# Changing a minibinder against the GTPase Der

The target is the EngA-type G domain of the GTPase Der from Lachnoclostridium phytofermentans.

Target sequence: SIVAVVGRPNVGKSTLFNALAGDRISIVKDTPGVTRDRIYADITWLDKQFTLVDTGGIEPESKDMMLTYMREQAEIAIATADVIMFVVDVRQGLLDADNKVADMLRRSGKPVILVVNKVDNFDKFMPDVYEFYNLGIGDPVPVSAASMLGFGDLLDLVVGHFPPEA

Starting binder sequence: HPVYIPQEVIDRISDPNRESLIEFLEKRIEELESGSLEEDRKLSEEEREKRIESHRRLLEQLQ

The predicted pose of the binder on its target:
């Protein structure tokens, strides 16, 4: 199964990706000054295997281009992945682009897991995490990629969407 | 250099998803070239060309 990671720049997608992949990550990074490469990693969790992919592509040069970037990222993820992780930042809150992407993901019919990153203290930040229910794509899953918190629950949900082992 | 999905991932995409991705990329390239969407007309010429090239490279990988 293919799992795509979708989210605005600076929500911690790279940190989350690296933390989930550990030393098994495969990155093609070609040229200084070029936009970010799409990366992938093969991940094993409780005898389930999947490929994690960042469909981000060329990041926007300005805030005016954020919706275009997020829409393209989401469309590629919808077309490519079996499960989509939509990553948001508990400290940044929601932007208009997040709501539009959530609508696209919901209408796609693909399984979506709403990942709320940078929750470094669950007791302190859980009130803020609850605001993300407003996206309408299910229960927010709190994680801290930097502190390695919440990964067990996240990975259980991800592999729970996979069909029985082929 | 354009950004692309590694071929190993391309090879794992299901046939229906591969077809959907091809269709999206072809449509998106046409939209960018024609300027038919208001949002795309805000892109600089350089930025538009980078996006078209990125999409064309991915499309080539799928074929």
């Amino acid at each position: 199964s293919i799992v795509a990671v979708v989210g605005r720049p600076n929500v911690g997608k790279s940190t989350l990706f690296n933390a989930l992949a550990g030393d098994r990550i495969s990155i093609v990074k070609d040229t200084p000054g070029v936009t970010r490469d799409r990366i992938y990693a093969d991940i094993t969790w409780l005898d389930k295997q999947f490929t994690l992919v960042d469909t981000g592509g060329i990041e926007p040069e300005s805030k005016d281009m954020m919706l275009t970037y997020m829409r393209e990222q989401a469309e590629i993820a919808i077309a490519t992945a079996d499960v989509i992780m939509f990553v948001v930042d508990v400290r940044q809150g929601l932007l208009d682009a997040d709501n539009k992407v959530a609508d696209m993901l919901r209408r796609s019919g693909k399984p979506v897991i709403l990942v709320v990153n940078k929750v470094d203290n669950f007791d302190k930040f859980m009130p803020d995490v609850y605001e993300f229910y407003n996206l309408g794509i299910g229960d927010p899953v709190p994680v801290s990629a930097a502190s390695m918190l919440g990964f067990g629950d996240l990975l259980d949900l991800v592999v729970g969407h996979f069909p029985p082992e082929a | 250099h354009p950004v692309y999905i590694p071929q190993e991932v391309i090879d794992r995409i299901s046939d229906p998803n591969r077809e959907s991705l091809i269709e999206f990329l072809e449509k998106r390239i046409e939209e960018l070239e024609s300027g038919s969407l208001e949002e795309d007309r805000k892109l600089s010429e350089e930025e538009r060309e980078k996006r078209i090239e990125s999409h064309r490279r991915l499309l080539e990988q799928l074929q």

All structures and binding outcomes here are computed predictions, and none comes from an assay.

Step 1. The change R28V replaces an arginine in binder helix 2 that packs against target E72 and forms a salt bridge with it. Once R28V is made, the predicted interaction is severely undermined. No reliable pose emerges, plausibly because valine has neither the reach nor the charge to engage E72. The starting design remains the incumbent, the best so far.

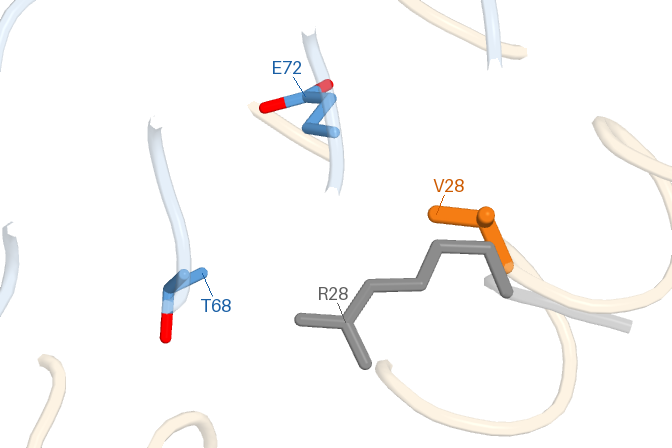
R28V is shown near target T68 and E72, with the old side chain gray, the new one orange and target residues blue. Throughout, dashed lines are the polar contacts of just the one model drawn; some don't hold up in repeat predictions, and the text doesn't count them.

Step 2. Q61K alters a helix 4 glutamine with no stable target contact. The sequence containing Q61K is predicted to bind more tightly and becomes the incumbent. The lysine has no stable partner either, so the effect appears indirect. Elsewhere, binder V3, Y4 and P6 gain contacts with target I76, D30 and V28, respectively.

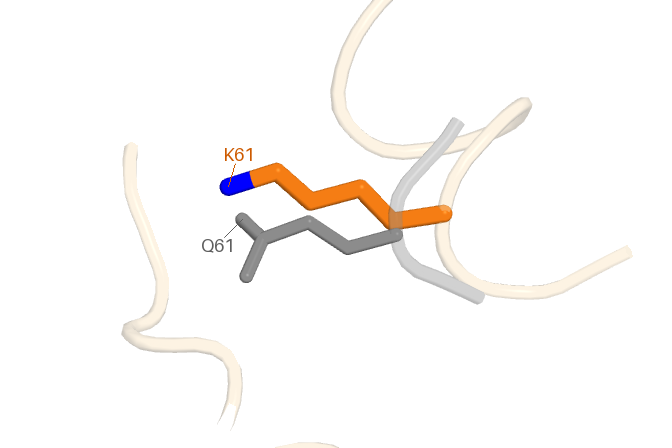
Q61K is shown with no target residue close enough to draw.

Step 3. R12K, F24I and L43A come together. Binder R12 bonds to target D42 and T51, F24 rests against target E75 and I76, and L43 meets target M65. In the prediction, these changes neither help nor hurt binding, and the incumbent stays. K12 and A43 keep those partners, while I24 only grazes the target. New contacts elsewhere may offset the lost ring.

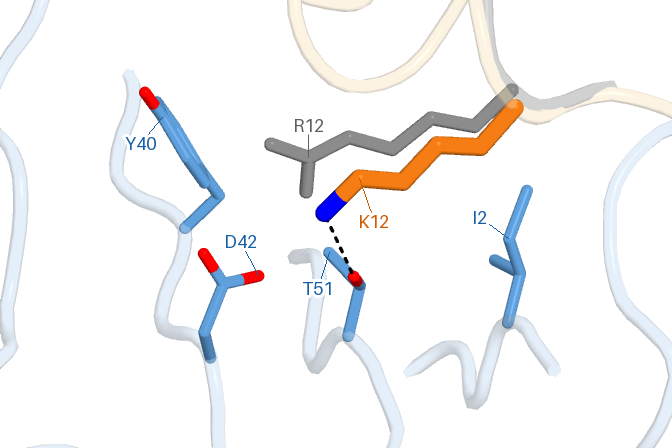
R12K is shown with target I2, Y40, D42 and T51.

Step 4. E8W, R12K and R28N replace residues touching target Y40, D42 and E72, respectively. For this combination, predicted binding is far lower, and it is discarded. The binder cannot be placed reliably. Since R12K is tolerated in step 3, suspicion falls on losing R28, although the bulky tryptophan may contribute.

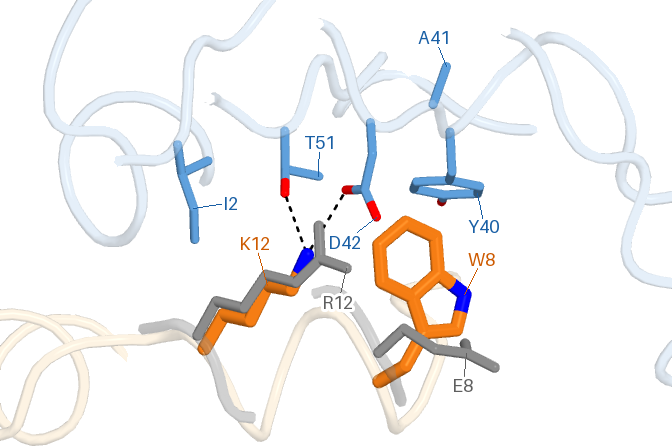
R12K and E8W are shown with target I2, Y40, A41, D42 and T51.

Step 5. L37R replaces a loop leucine that brushes target R71. For the binder carrying L37R, predicted association is disfavored relative to the incumbent, which stays. The arginine forms a salt bridge with target E75 but lies against the positive R71. Repulsion, or contacts lost elsewhere, may outweigh the bridge in this sequence.

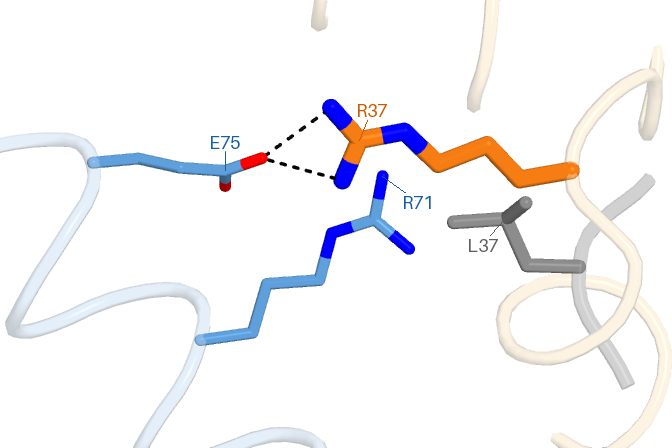
L37R is shown with target R71 and E75.

Step 6. R12E, R28K and L43K alter the partners of target D42, E72 and M65, respectively. Once they are made, the modelled interaction is greatly weakened, and none is kept. No dependable pose remains. Binder E12 may repel D42, and lysine may substitute poorly for R28, but neither effect is isolated.

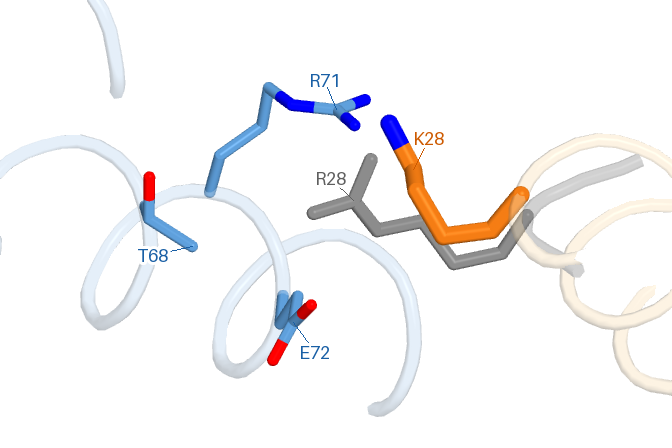
R28K, laid onto the earlier design's pose, is shown with target T68, R71 and E72.

Step 7. The changes are P6Y, I13Q and S20M. Binder P6 nestles against target V28, I39 and Y40, while I13 touches target T80 and S20 touches target A79. The sequence containing them is predicted to bind far more loosely and is dropped. Its placement is uncertain. Crowding by larger side chains or lost nonpolar packing could be responsible.

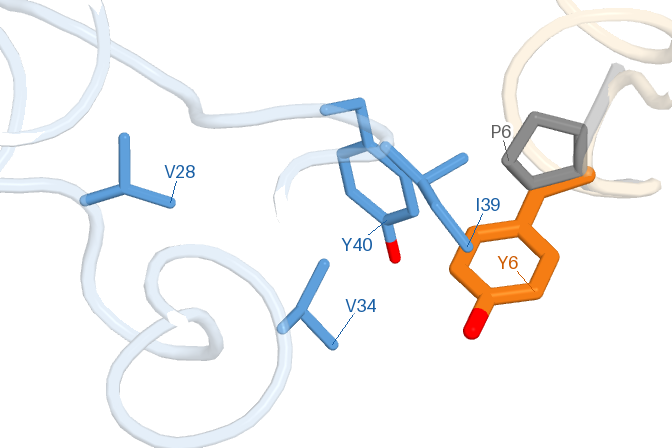
P6Y is shown with target V28, V34, I39 and Y40.

Step 8. F24Y, R51N and E60A alter the ring on target E75 and I76, an arginine touching target T68 and pairing with target E72, and a glutamate without stable contacts. Together they neither help nor hurt predicted binding, so the incumbent stands. Binder N51 disengages, while Y24 adds a hydrogen bond to E72, perhaps compensating for the lost salt bridge.

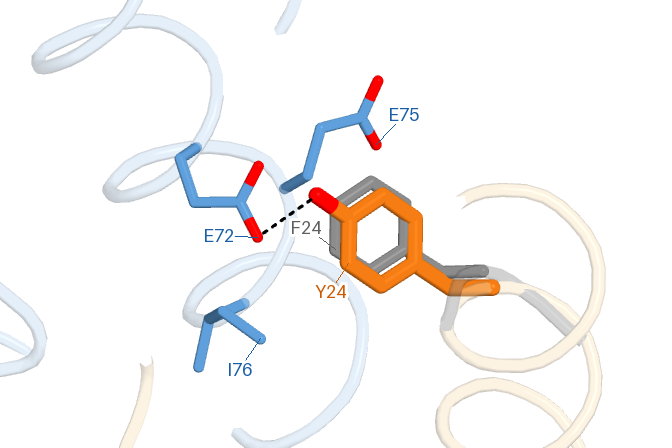
F24Y is shown with target E72, E75 and I76.

Step 9. F24Y and L37R return with E49Q. Binder F24 lies on target E75 and I76, L37 skims target R71, and E49 has no stable partner. For this trio, predicted binding is higher, and all three enter the incumbent. Binder Y24 keeps the ring packing and hydrogen-bonds to E75, which also pairs with binder R37. This shared grip may explain why L37R fares better here than alone, though E49Q could also matter.

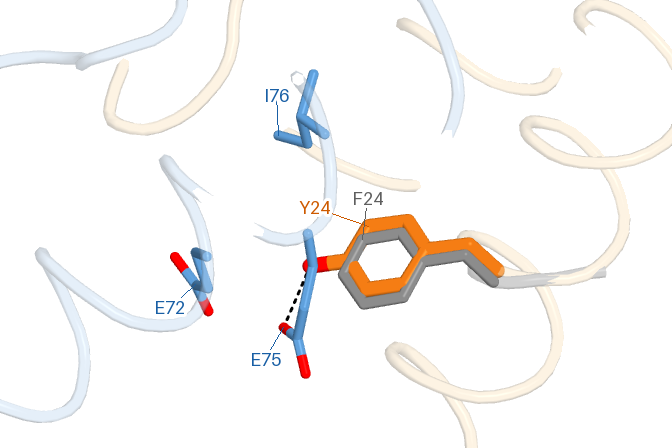
F24Y is shown beside target E72, E75 and I76.

Step 10. H1M, S20A and R51S replace residues touching target I58, A79, and T68 with E72, respectively. For the binder carrying them, modelled association is less favorable than for the incumbent, which stays. Binder M1 settles on target T68, Y69 and E72, A20 scarcely reaches A79, and S51 loses contact. The missing salt bridge to E72 may contribute, although step 8 tolerates its loss.

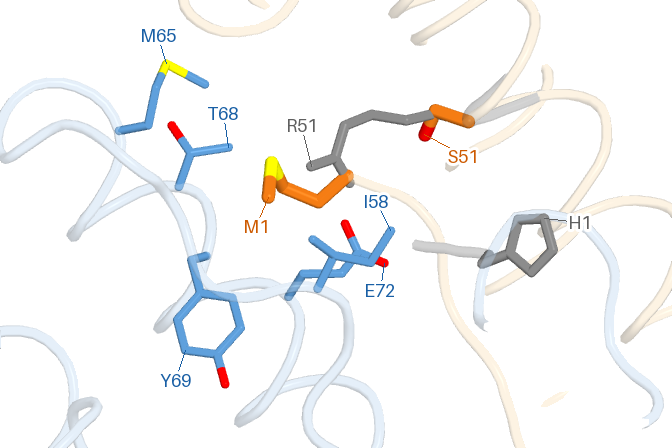
H1M and R51S are shown with target I58, M65, T68, Y69 and E72, the old binder laid onto the new pose.

Step 11. I5L, S20A and L62A alter a loop residue on target I76, the serine on target A79, and a helix 4 leucine without stable contacts. Once they are made, the predicted interaction is strengthened, giving a new incumbent. Binder L5 lightly touches target V53, T55, I76 and T80, and A20 sits against A79. Binder H1 and P2 gain backbone hydrogen bonds to target I58 and G57. A better-seated N-terminus may be the reason, but no single change can be credited.

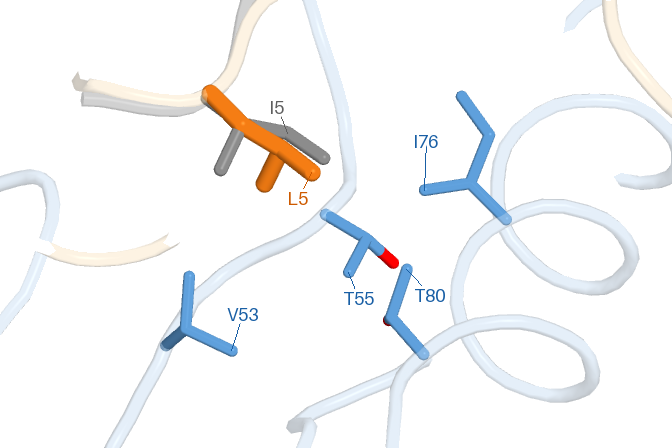
I5L is shown with target V53, T55, I76 and T80.

Step 12. V3K replaces a loop valine resting on target I76. The sequence containing V3K is expected to bind about as tightly as the incumbent and is not adopted. The lysine forms salt bridges with target D54 and E59, but the backbone bonds of binder H1 and P2 disappear, suggesting an even trade.

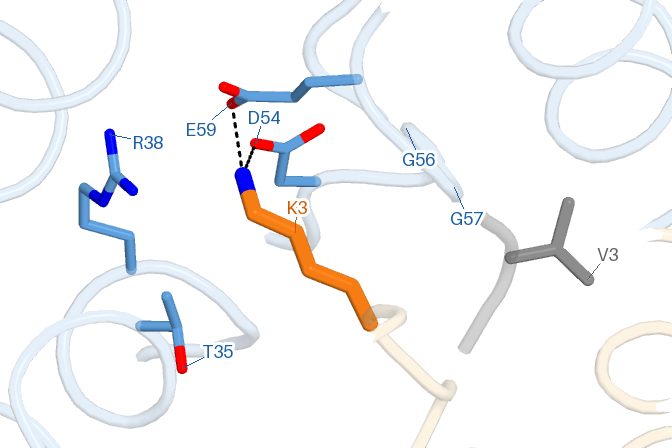
V3K is shown with target T35, R38, D54, G56, G57 and E59, the old binder laid onto the new pose.

Step 13. N17Y replaces a helix 2 asparagine that touches target A79 and T80 and hydrogen-bonds to target K110. The change hurts computed binding and is rejected. Tyrosine lies against target T80, D82 and K110 without that bond, so a small polar side chain probably fits this edge better.

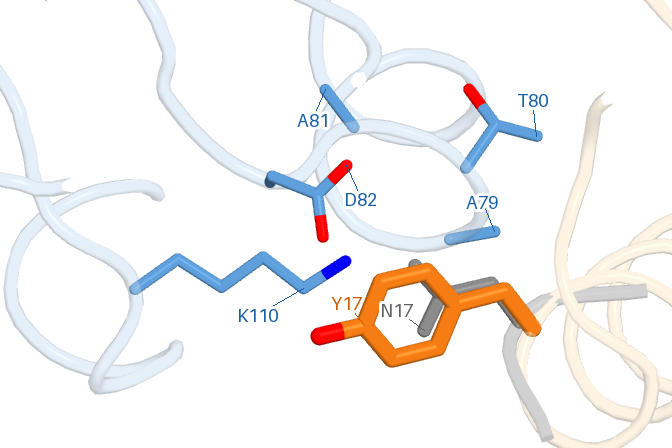
N17Y is shown with target A79, T80, A81, D82 and K110.

Step 14. Y4A, L5S and E8L alter the ring on target I39, the leucine near target V53 and I76, and the glutamate on target Y40. For this set, predicted binding is much lower, and the incumbent stays. The binder shifts, moving A4 onto Y40, leaving S5 and L8 with glancing contacts and losing its N-terminal backbone bonds. Reduced nonpolar bulk in the loop is a plausible cause.

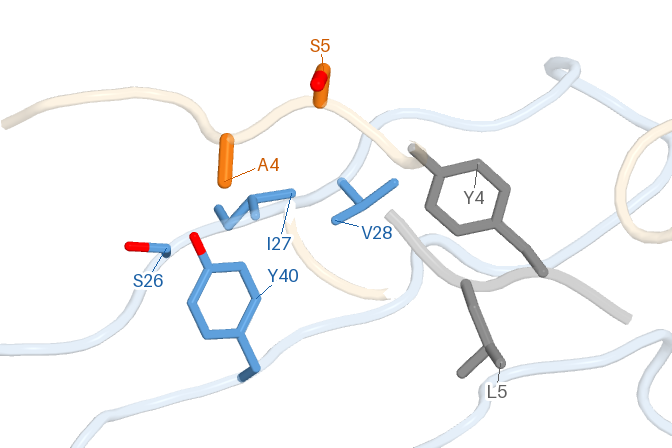
Y4A and L5S are shown with target S26, I27, V28 and Y40, the old binder laid onto the new pose.

Step 15. The changes are P6L, V9I and R37Y. Binder P6 meets target I39 and Y40, V9 meets target Y40 and V53, and R37 pairs with target E75. For the binder carrying them, predicted association is strongly disfavored, and none is retained. In a shifted pose, I9 keeps its partners, L6 merely brushes target I76 and T80, and Y37 touches target R71 without a salt bridge. Losing that bridge or proline's rigidity may unseat the binder.

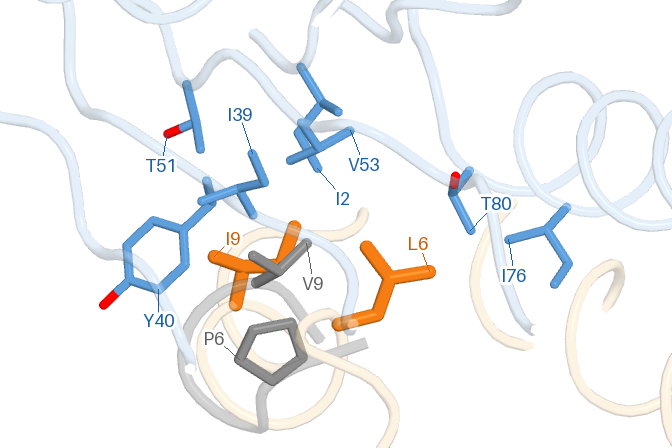
V9I and P6L are shown with target I2, I39, Y40, T51, V53, I76 and T80.

Step 16. R12Q replaces the helix 1 arginine that pairs with target D42 and hydrogen-bonds to target T51. Once R12Q is made, the predicted interaction is roughly preserved, and the incumbent stands. Glutamine keeps the T51 bond, suggesting that the salt bridge is dispensable.

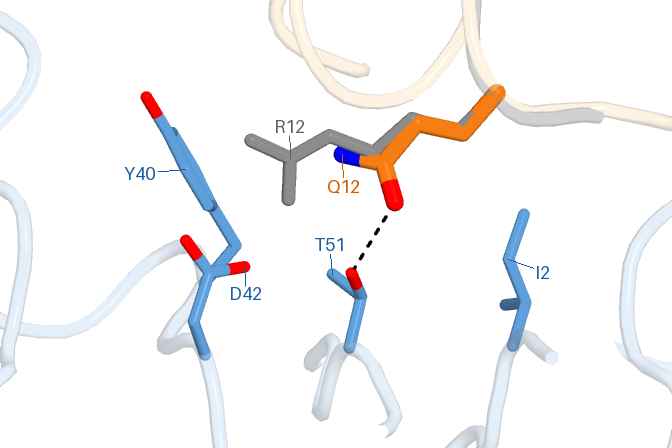
R12Q is shown with target I2, Y40, D42 and T51.

The best design, from step 11, carries I5L, A20 in place of serine, F24Y, L37R, E49Q, Q61K and L62A. Its interface is modelled with confidence, and it is predicted to bind far better than the start.

Final sequence: HPVYLPQEVIDRISDPNREALIEYLEKRIEELESGSREEDRKLSEEERQKRIESHRRLLEKAQ

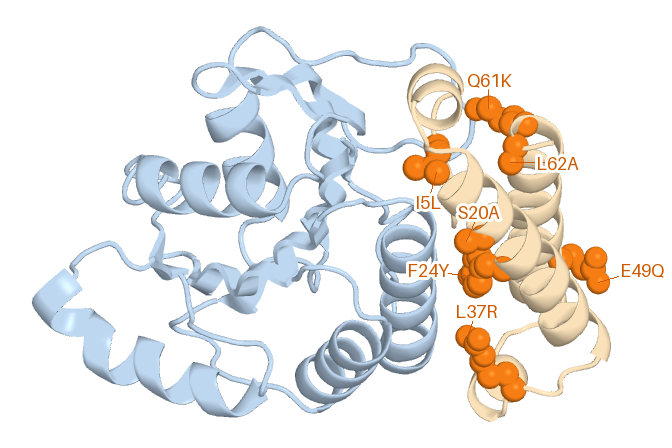
The final complex is shown with the target pale blue, the binder pale orange and side chains that differ from the start as orange spheres.

The predictions favor a binder whose N-terminal backbone bonds to target G57 and I58, with binder V3, Y4, L5, P6 and V9 covering the largely nonpolar surface of target I39, Y40, V53 and I76. Around target A79 and T80, the favored design places nonpolar I13, A20 and L21 beside a small polar N17. The acidic target residues E72 and E75 suit arginines and hydrogen-bond donors: binder R28 most clearly, R51 less certainly, and R37 when accompanied by Y24 and Q49. Binder position 12 accepts arginine, lysine or glutamine, each bonding to target T51.

The predictions argue against replacing binder R28 or putting tyrosine at position 17. From combined changes only, they also discourage replacing P6, shrinking positions 4 and 5, or making position 12 acidic. They give no advantage to a new salt bridge that comes at the cost of the N-terminal backbone bonds.